The target was the protein with UniProt accession Q9YDZ1. Its binding site consisted of two helical stretches and neighbouring loops, with nonpolar side chains set among charged ones.

Target sequence: MVQGLPGEFEDYLYRVIASLYRYAERLVVVDYPSSPTRRSIDLIVSLPGSRVVLIKAIYDASLISKKEVEELSAVANSLGVSAVIIAERMGREDLLTGVVYDRYGVNMVNLETFENFVSGREEVYVTRYKDIYTVSISSEKLREKRLEKGLSLGHLAYMLKTSRKSIYEYERGVMSPSVEKAEKLVDILGEEILEPIDILTSPRKPVSKRDFDKPEEALVGEKLLELGFKVSHAKRTVVDLVAGRSGEEGVGSRIMIVVKRSREGRERMMSRIMKGVKMGSILSSSLYAVVNREEKSLIKDIDYTKTIVKDVREFINDVSRGRVEENEE

Starting minibinder, 95 residues: SPEELREAIERIYEAIRIVLEAFELEEQGRLEEAMEKYREAVRILEEVLKELEKVLPRIDSEEEREAVERVIEFLREVIELYLEFVEELEKQLGE

Modelled complex:
């Protein structure tokens, strides 16, 4: 029931699109649901090196809830792709360029930081952790450079005005130095000790539960889990389920499913299917529409070369025989 | 209790897997065996629903009550769907 939000939300999304258009090999806008604050995914981009990234783009990240971010994370994990939040502020705090933040286990950066990273202009070294800024260092290089300079743990600790235990923990990777300590370490040991952060890693939060909201989703999801897929339920994006399986060359490794809801009108179902086709194209994913048998004939307008329409029994039988992967060829 | 809800959810997924078995049997043309599986799944779900409905009025925590209510709603929808499977198969068997 939420209308499209005017002004600031759409302006920021357009800024992000305009910026990333130059660097992305492909870019798909996900505009469902219509309300930006209720969507889990706003953009999907394919970057050089076959890296696909799910993006939540919102000017003030305090306006997105844990539920949206958890869904973004779960979908990315199930599909074997990366997720990132692009935002300029968090409540009253502006996000600093060159800093990686965390929002419910998903990396969050401002647009300038993301652009500099994907273009190769600047590496990212700084994380905001528990209200302090820490610097990513290579434990291995730190130890190597310390030994090259003939410094003991105690001598280095003295020079940094810190404890021997802290240096030990840096070298074990248990702890990251503050910006102040890292600057001193670089002055002493050189920039080689810095380790760039890959902001496009998979989300770090636990995999979402396999609770399914609808009976058809439960049947489909349970069967896909039996077949070795990672499966996630989605309520804040175009599709209802996503599934991915590693180990294969990606052919048939990703499945996206739109399930007809009992109270959903045909027009809304068709709209989700059409938007799901766009999402699937960039993910190299099959799109299935699971409808009851009677409704299959009522949705004849669908381009069957891009969408596979099945009732739940037909879907289960097809995926049991591997036909899903064959049909996508 | 949380344990009772956990056990109920486990039984729901048992019923789901039984229906997946029924689909396989139906695909093999073993229609009477598939029918037995569908009915077994519905029976399990109806038992779980009845148990949860008895527990619901005794729950003090609003958070726990809402969780149980969501499972009850899901159960009713699953039972409705599985009864449709039964009806479809009954038509094929001439009942």

All structures and binding effects described here were computed, and none has been tested experimentally.

In the starting model, binder helix 1 laid Ile16, Val19, Leu20 and Phe23 against target Leu219, while Tyr13 reached target Arg210 and Phe212. Binder helix 3 covered target Pro215 and placed Phe85 against target Leu219 and Val312. Each variant was compared with the parent sequence, meaning the best design up to that point.

## Variant 1: positions 63, 66 and 78

Glu63Tyr/Glu66Lys/Val78Ser left the modelled interface about as good as before. Binder positions 63 and 66 made no lasting target contact in either form. Val78 had rested on target Pro215, which the smaller, polar serine only grazed. New packing elsewhere, including binder Phe74 against target Ala218, may have compensated. The parent sequence was kept.

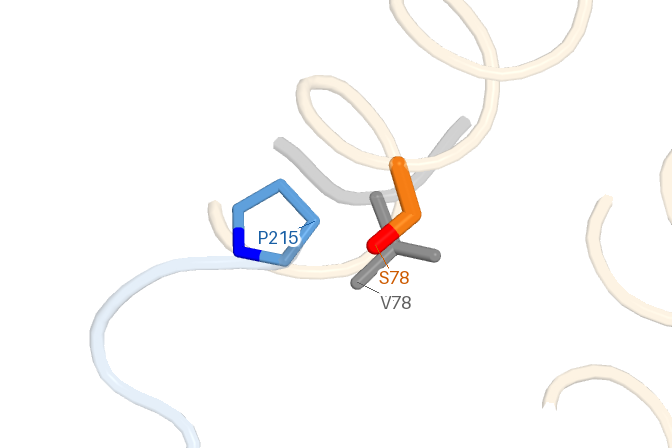
Val78Ser beside target Pro215, with the old side chain in gray, the new one in orange and the target in blue. In every panel, a dashed line is a polar contact in that particular model; a bond that most other predictions lack is treated as absent in the text.

## Variant 2: positions 77 and 85

Glu77Trp/Phe85Leu was predicted to bind far more weakly and was dropped. Binder Glu77 had lain against target Pro215, and Phe85 against target Leu219 and Val312. The variant could not be placed reliably, so its contacts were unknown. Crowding by tryptophan and loss of the phenyl ring were both plausible causes.

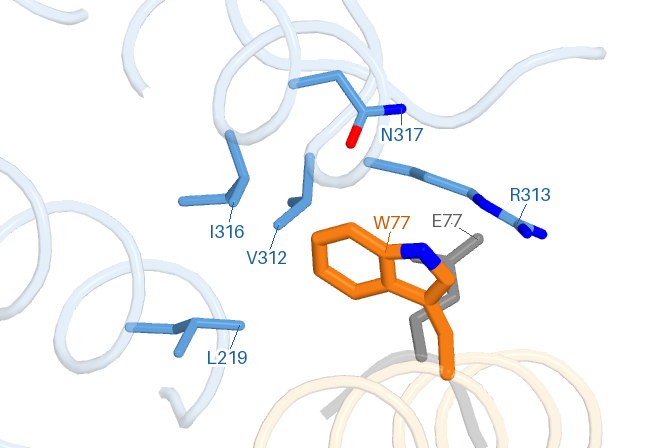
Glu77Trp, with the old binder superimposed on the new pose and target Leu219, Val312, Arg313, Ile316 and Asn317 drawn.

## Variant 3: positions 13 and 74

With Tyr13Glu/Phe74Trp, the modelled interface deteriorated. Binder Tyr13 had hydrogen-bonded to the target backbone at Arg210 and leaned on Phe212 and Glu222, whereas glutamate held no contact. Binder Trp74 gained a hydrogen bond to the backbone of target Phe212 but gave up phenylalanine's packing from Phe212 through Pro215. Lost aromatic packing at either position could have been responsible, and neither swap was kept.

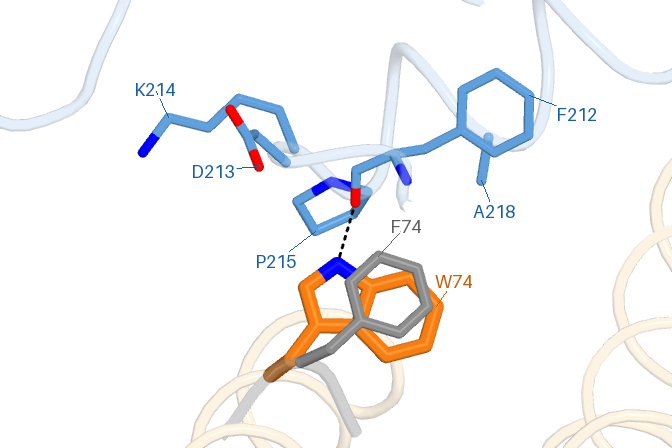
Phe74Trp with target Phe212, Asp213, Lys214, Pro215 and Ala218.

## Variant 4: positions 78 and 85

Val78Ala/Phe85Tyr was predicted to bind more tightly and became the parent sequence. Binder Ala78 still reached target Pro215, while Tyr85 shifted from target Leu219 and Val312 to Arg313. Binder Phe23 picked up target Val312, and Phe74 added target Ala218. The smaller alanine may have let the helices settle differently, though the two swaps were not tested separately.

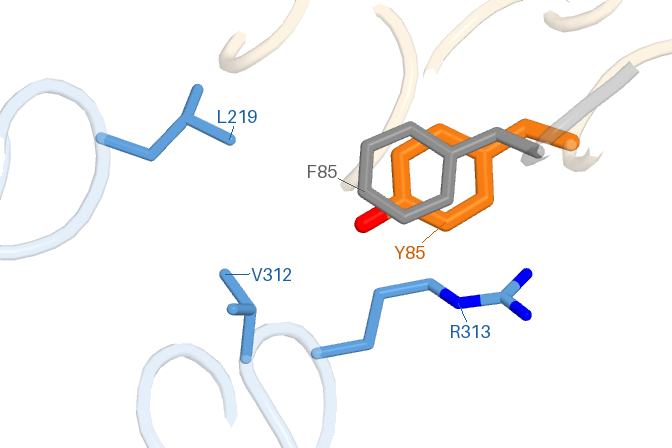
Phe85Tyr with target Leu219, Val312 and Arg313.

## Variant 5: positions 23, 66 and 85

Phe23Tyr/Glu66Lys/Tyr85Trp made little difference to predicted binding and was not adopted. Binder Tyr23 gained a hydrogen bond to target Asn317, but Glu27 lost its own bond to that residue. The ring at 23 also left target Leu219 and Val312, while binder Trp85 reached Leu219 and retained Arg313. These exchanges seemed to cancel, and binder Lys66 stayed out of contact.

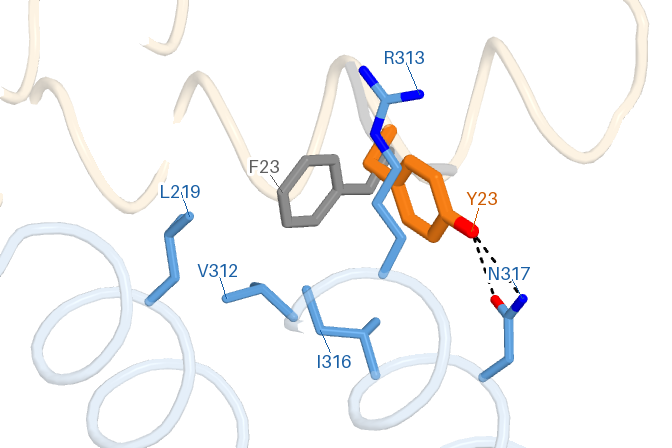
Phe23Tyr among target Leu219, Val312, Arg313, Ile316 and Asn317.

## Variant 6: positions 13, 23, 24 and 74

After Tyr13Glu/Phe23Asp/Glu24Ala/Phe74Leu, the modelled interface deteriorated sharply, with no dependable binding pose. The swaps removed three aromatic rings from the interface, along with the salt bridge from binder Glu24 to target Lys223. Aspartate was probably a poor match for the nonpolar patch of target Leu219, Val312 and Ile316, but no single swap could be blamed. The parent sequence stood.

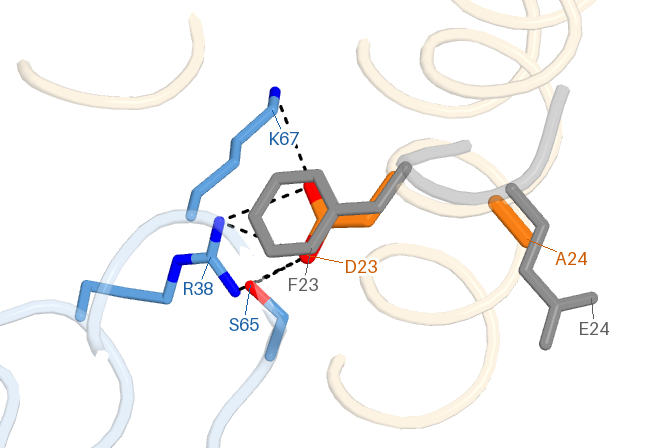
Phe23Asp and Glu24Ala, with the old binder overlaid on the new pose and target Arg38, Ser65 and Lys67 drawn.

## Variant 7: positions 16, 66, 78 and 85

Ile16Val/Glu66Lys/Ala78Val/Tyr85Phe improved the modelled interface slightly and was carried forward. Binder Val16, one carbon smaller than isoleucine, kept the contacts with target Ala218, Leu219 and Glu222. Binder Val78 sat on target Pro215, and Phe85 returned from target Arg313 to Leu219 and Val312.

These two reversions left the new parent sequence differing from the start only by Ile16Val/Glu66Lys. Because Lys66 had no stable target contact, a better fit at position 16 was a reasonable but unproven explanation.

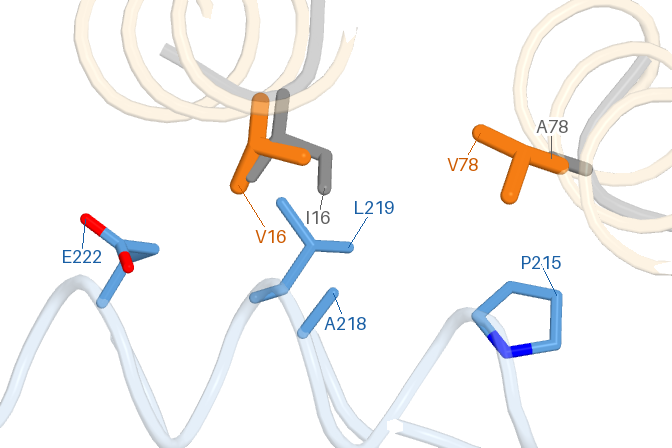
Ile16Val and Ala78Val with target Pro215, Ala218, Leu219 and Glu222.

## Variant 8: positions 10 and 16

Glu10Arg/Val16Ile was predicted to bind more weakly and was discarded. Binder Ile16 kept target Leu219 and Glu222 but lost Ala218. Binder Tyr13 also came away from target Phe212, and Phe23 from target Leu219. Neither residue at position 10 engaged the target consistently, although a charge reversal can act at a distance, so isoleucine was not necessarily the cause.

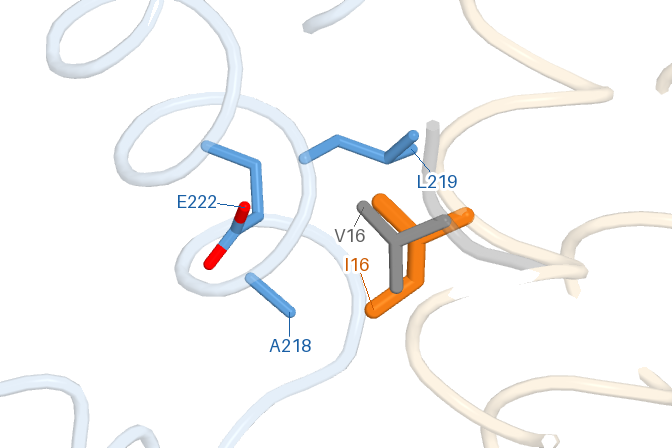
Val16Ile with target Ala218, Leu219 and Glu222.

## Variant 9: positions 25 and 67

Predicted binding was essentially unchanged by Leu25Arg/Ala67Tyr, so the parent sequence remained. Both positions lay outside the interface before and after. Some charge pairings shifted elsewhere, including a new salt bridge from binder Glu10 to target Arg210. That pairing suggested that the previous variant's Arg10 might have been repelled by the same arginine.

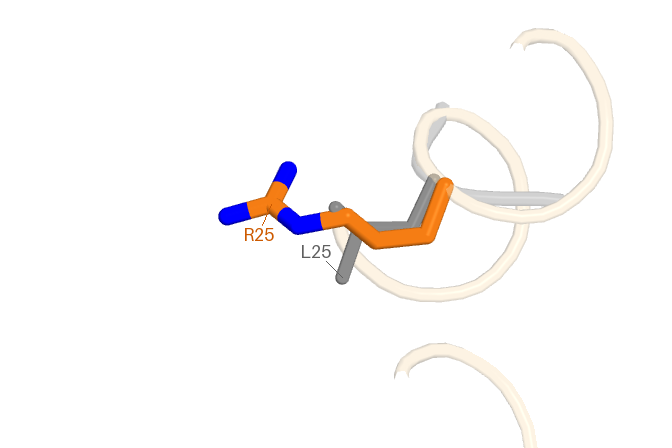
Leu25Arg, with no target residue near enough to draw.

## Variant 10: position 9

Ile9Met neither improved nor worsened the modelled interface appreciably and was left behind. Neither side chain made a persistent target contact. Binder Tyr13 gained hydrogen bonds to the target backbone at Asp211 and Phe212, a reminder that extra bonds in a model need not bring an overall gain.

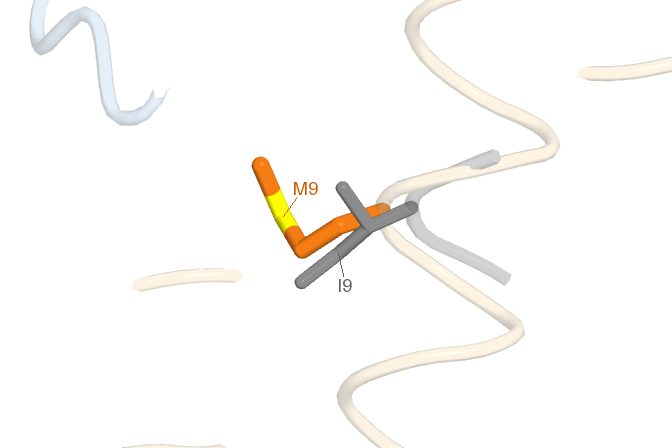
Ile9Met, with no target residue within drawing range.

## Variant 11: positions 13, 66 and 78

Tyr13Trp/Lys66Glu/Val78Ala was predicted to bind slightly more tightly and became the parent sequence. Binder Trp13 lost tyrosine's hydrogen bond to the target backbone but still lay against Arg210, Phe212 and Glu222, suggesting that ring packing mattered more than the hydroxyl. Binder Ala78 retained target Pro215, and position 66 again had no partner.

Elsewhere, binder Glu77 formed a salt bridge with target Lys214, while Phe23 and Tyr82 lost touch with target Leu219. The small net gain could not be assigned to one swap.

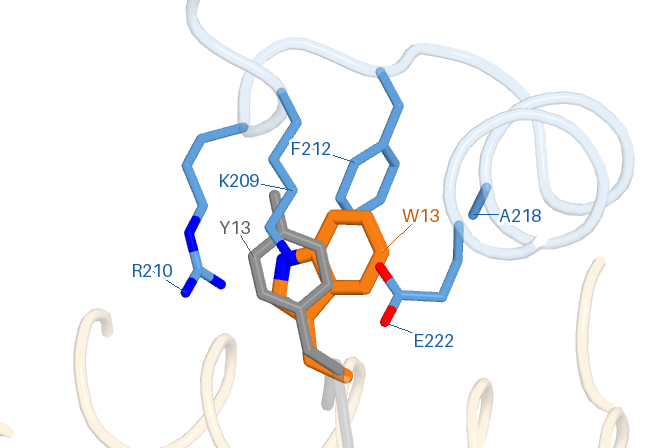
Tyr13Trp with target Lys209, Arg210, Phe212, Ala218 and Glu222.

## Variant 12: position 67

On its own, Ala67Tyr left predicted binding about level and was not retained. Like alanine, the much larger tyrosine found no regular partner on the target. Binder Phe23 regained target Leu219 while Glu77 lost its salt bridge to target Lys214, with no evident net benefit.

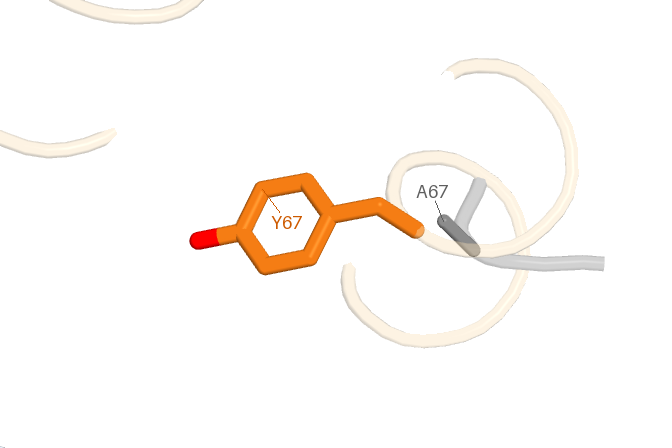
Ala67Tyr, with no target residue close enough to show.

## Variant 13: positions 16, 25 and 74

With Val16Ile/Leu25Arg/Phe74Tyr, the modelled interface held roughly steady, and the parent sequence stayed. Binder Tyr74 preserved the packing along target Phe212 through Pro215, though not Ala218. Binder Ile16 only brushed target Ala218, Leu219 and Glu222, and Arg25 remained clear of the target. Binder Trp13 and Leu20 lost some packing, while Phe85 and Glu88 gained target Arg313. The contacts did not fully explain why the looser helix 1 cost so little.

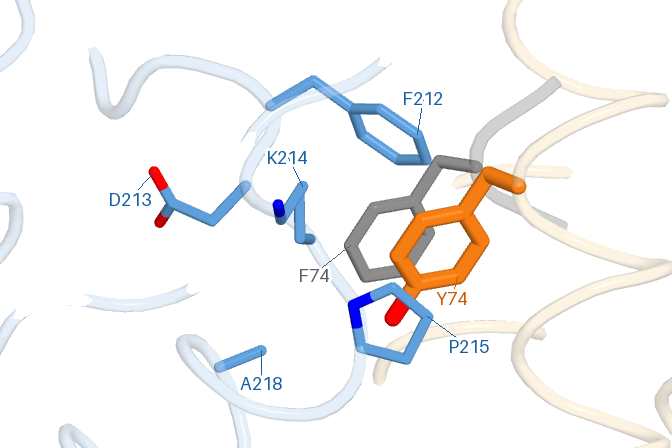
Phe74Tyr with target Phe212, Asp213, Lys214, Pro215 and Ala218.

## Variant 14: positions 16, 66 and 84

Val16Ile/Glu66Lys/Glu84Tyr was predicted to bind about as tightly as the parent sequence and did not replace it. Here binder Ile16 matched valine's contacts with target Ala218, Leu219 and Glu222, so any preference for valine appeared modest or dependent on context. Binder Lys66 stayed off the target, and Tyr84, replacing an unengaged glutamate, just skimmed target Arg293.

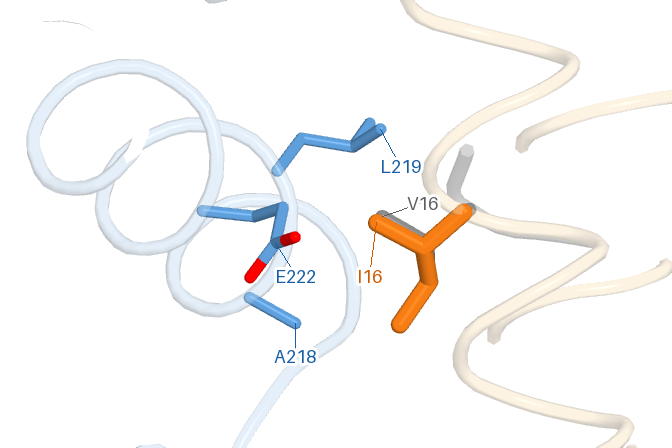
Val16Ile beside target Ala218, Leu219 and Glu222.

## The final design and the target's preferences

The best design overall was variant 11, which differed from the start by Tyr13Trp/Ile16Val/Val78Ala. It was predicted to bind far more tightly than the starting binder, with a confidently modelled interface.

Final sequence: SPEELREAIERIWEAVRIVLEAFELEEQGRLEEAMEKYREAVRILEEVLKELEKVLPRIDSEEEREAVERVIEFLREAIELYLEFVEELEKQLGE

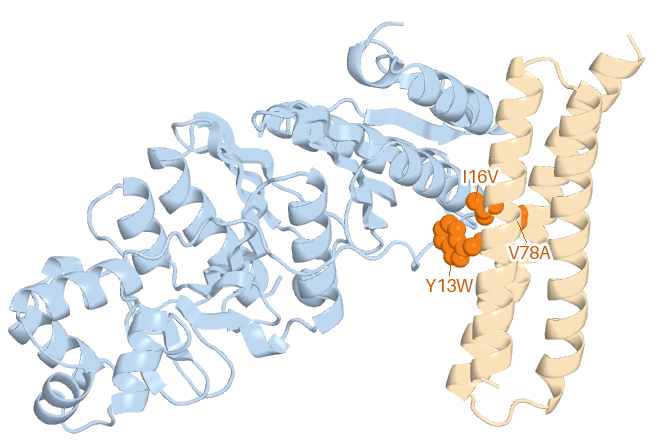
The final complex, with the target in pale blue, the binder in pale orange and side chains differing from the start as orange spheres.

The predictions favored a nonpolar centre, with binder Val16, Val19 and Leu20 around target Leu219, and alanine or valine at 78 joining Leu81 against target Pro215. Aromatic binder residues flanked it: tryptophan or tyrosine at 13 for target Arg210 and Phe212, phenylalanine or tyrosine at 74 for the target loop leading into Pro215, and rings at 23 and 85 near target Val312 and Arg313. At the rim, binder Glu24, Glu26, Glu27 and Glu77 paired with target Lys223, Arg313, Arg321 and Lys214, respectively, though none of these salt bridges was tested alone.

The models disfavored combinations that replaced interface rings with acids or leucine, and those containing Trp74, Trp77 or Arg10, although each came with other swaps. Changes at the noncontacting binder positions 9, 25 and 67 offered little predicted benefit.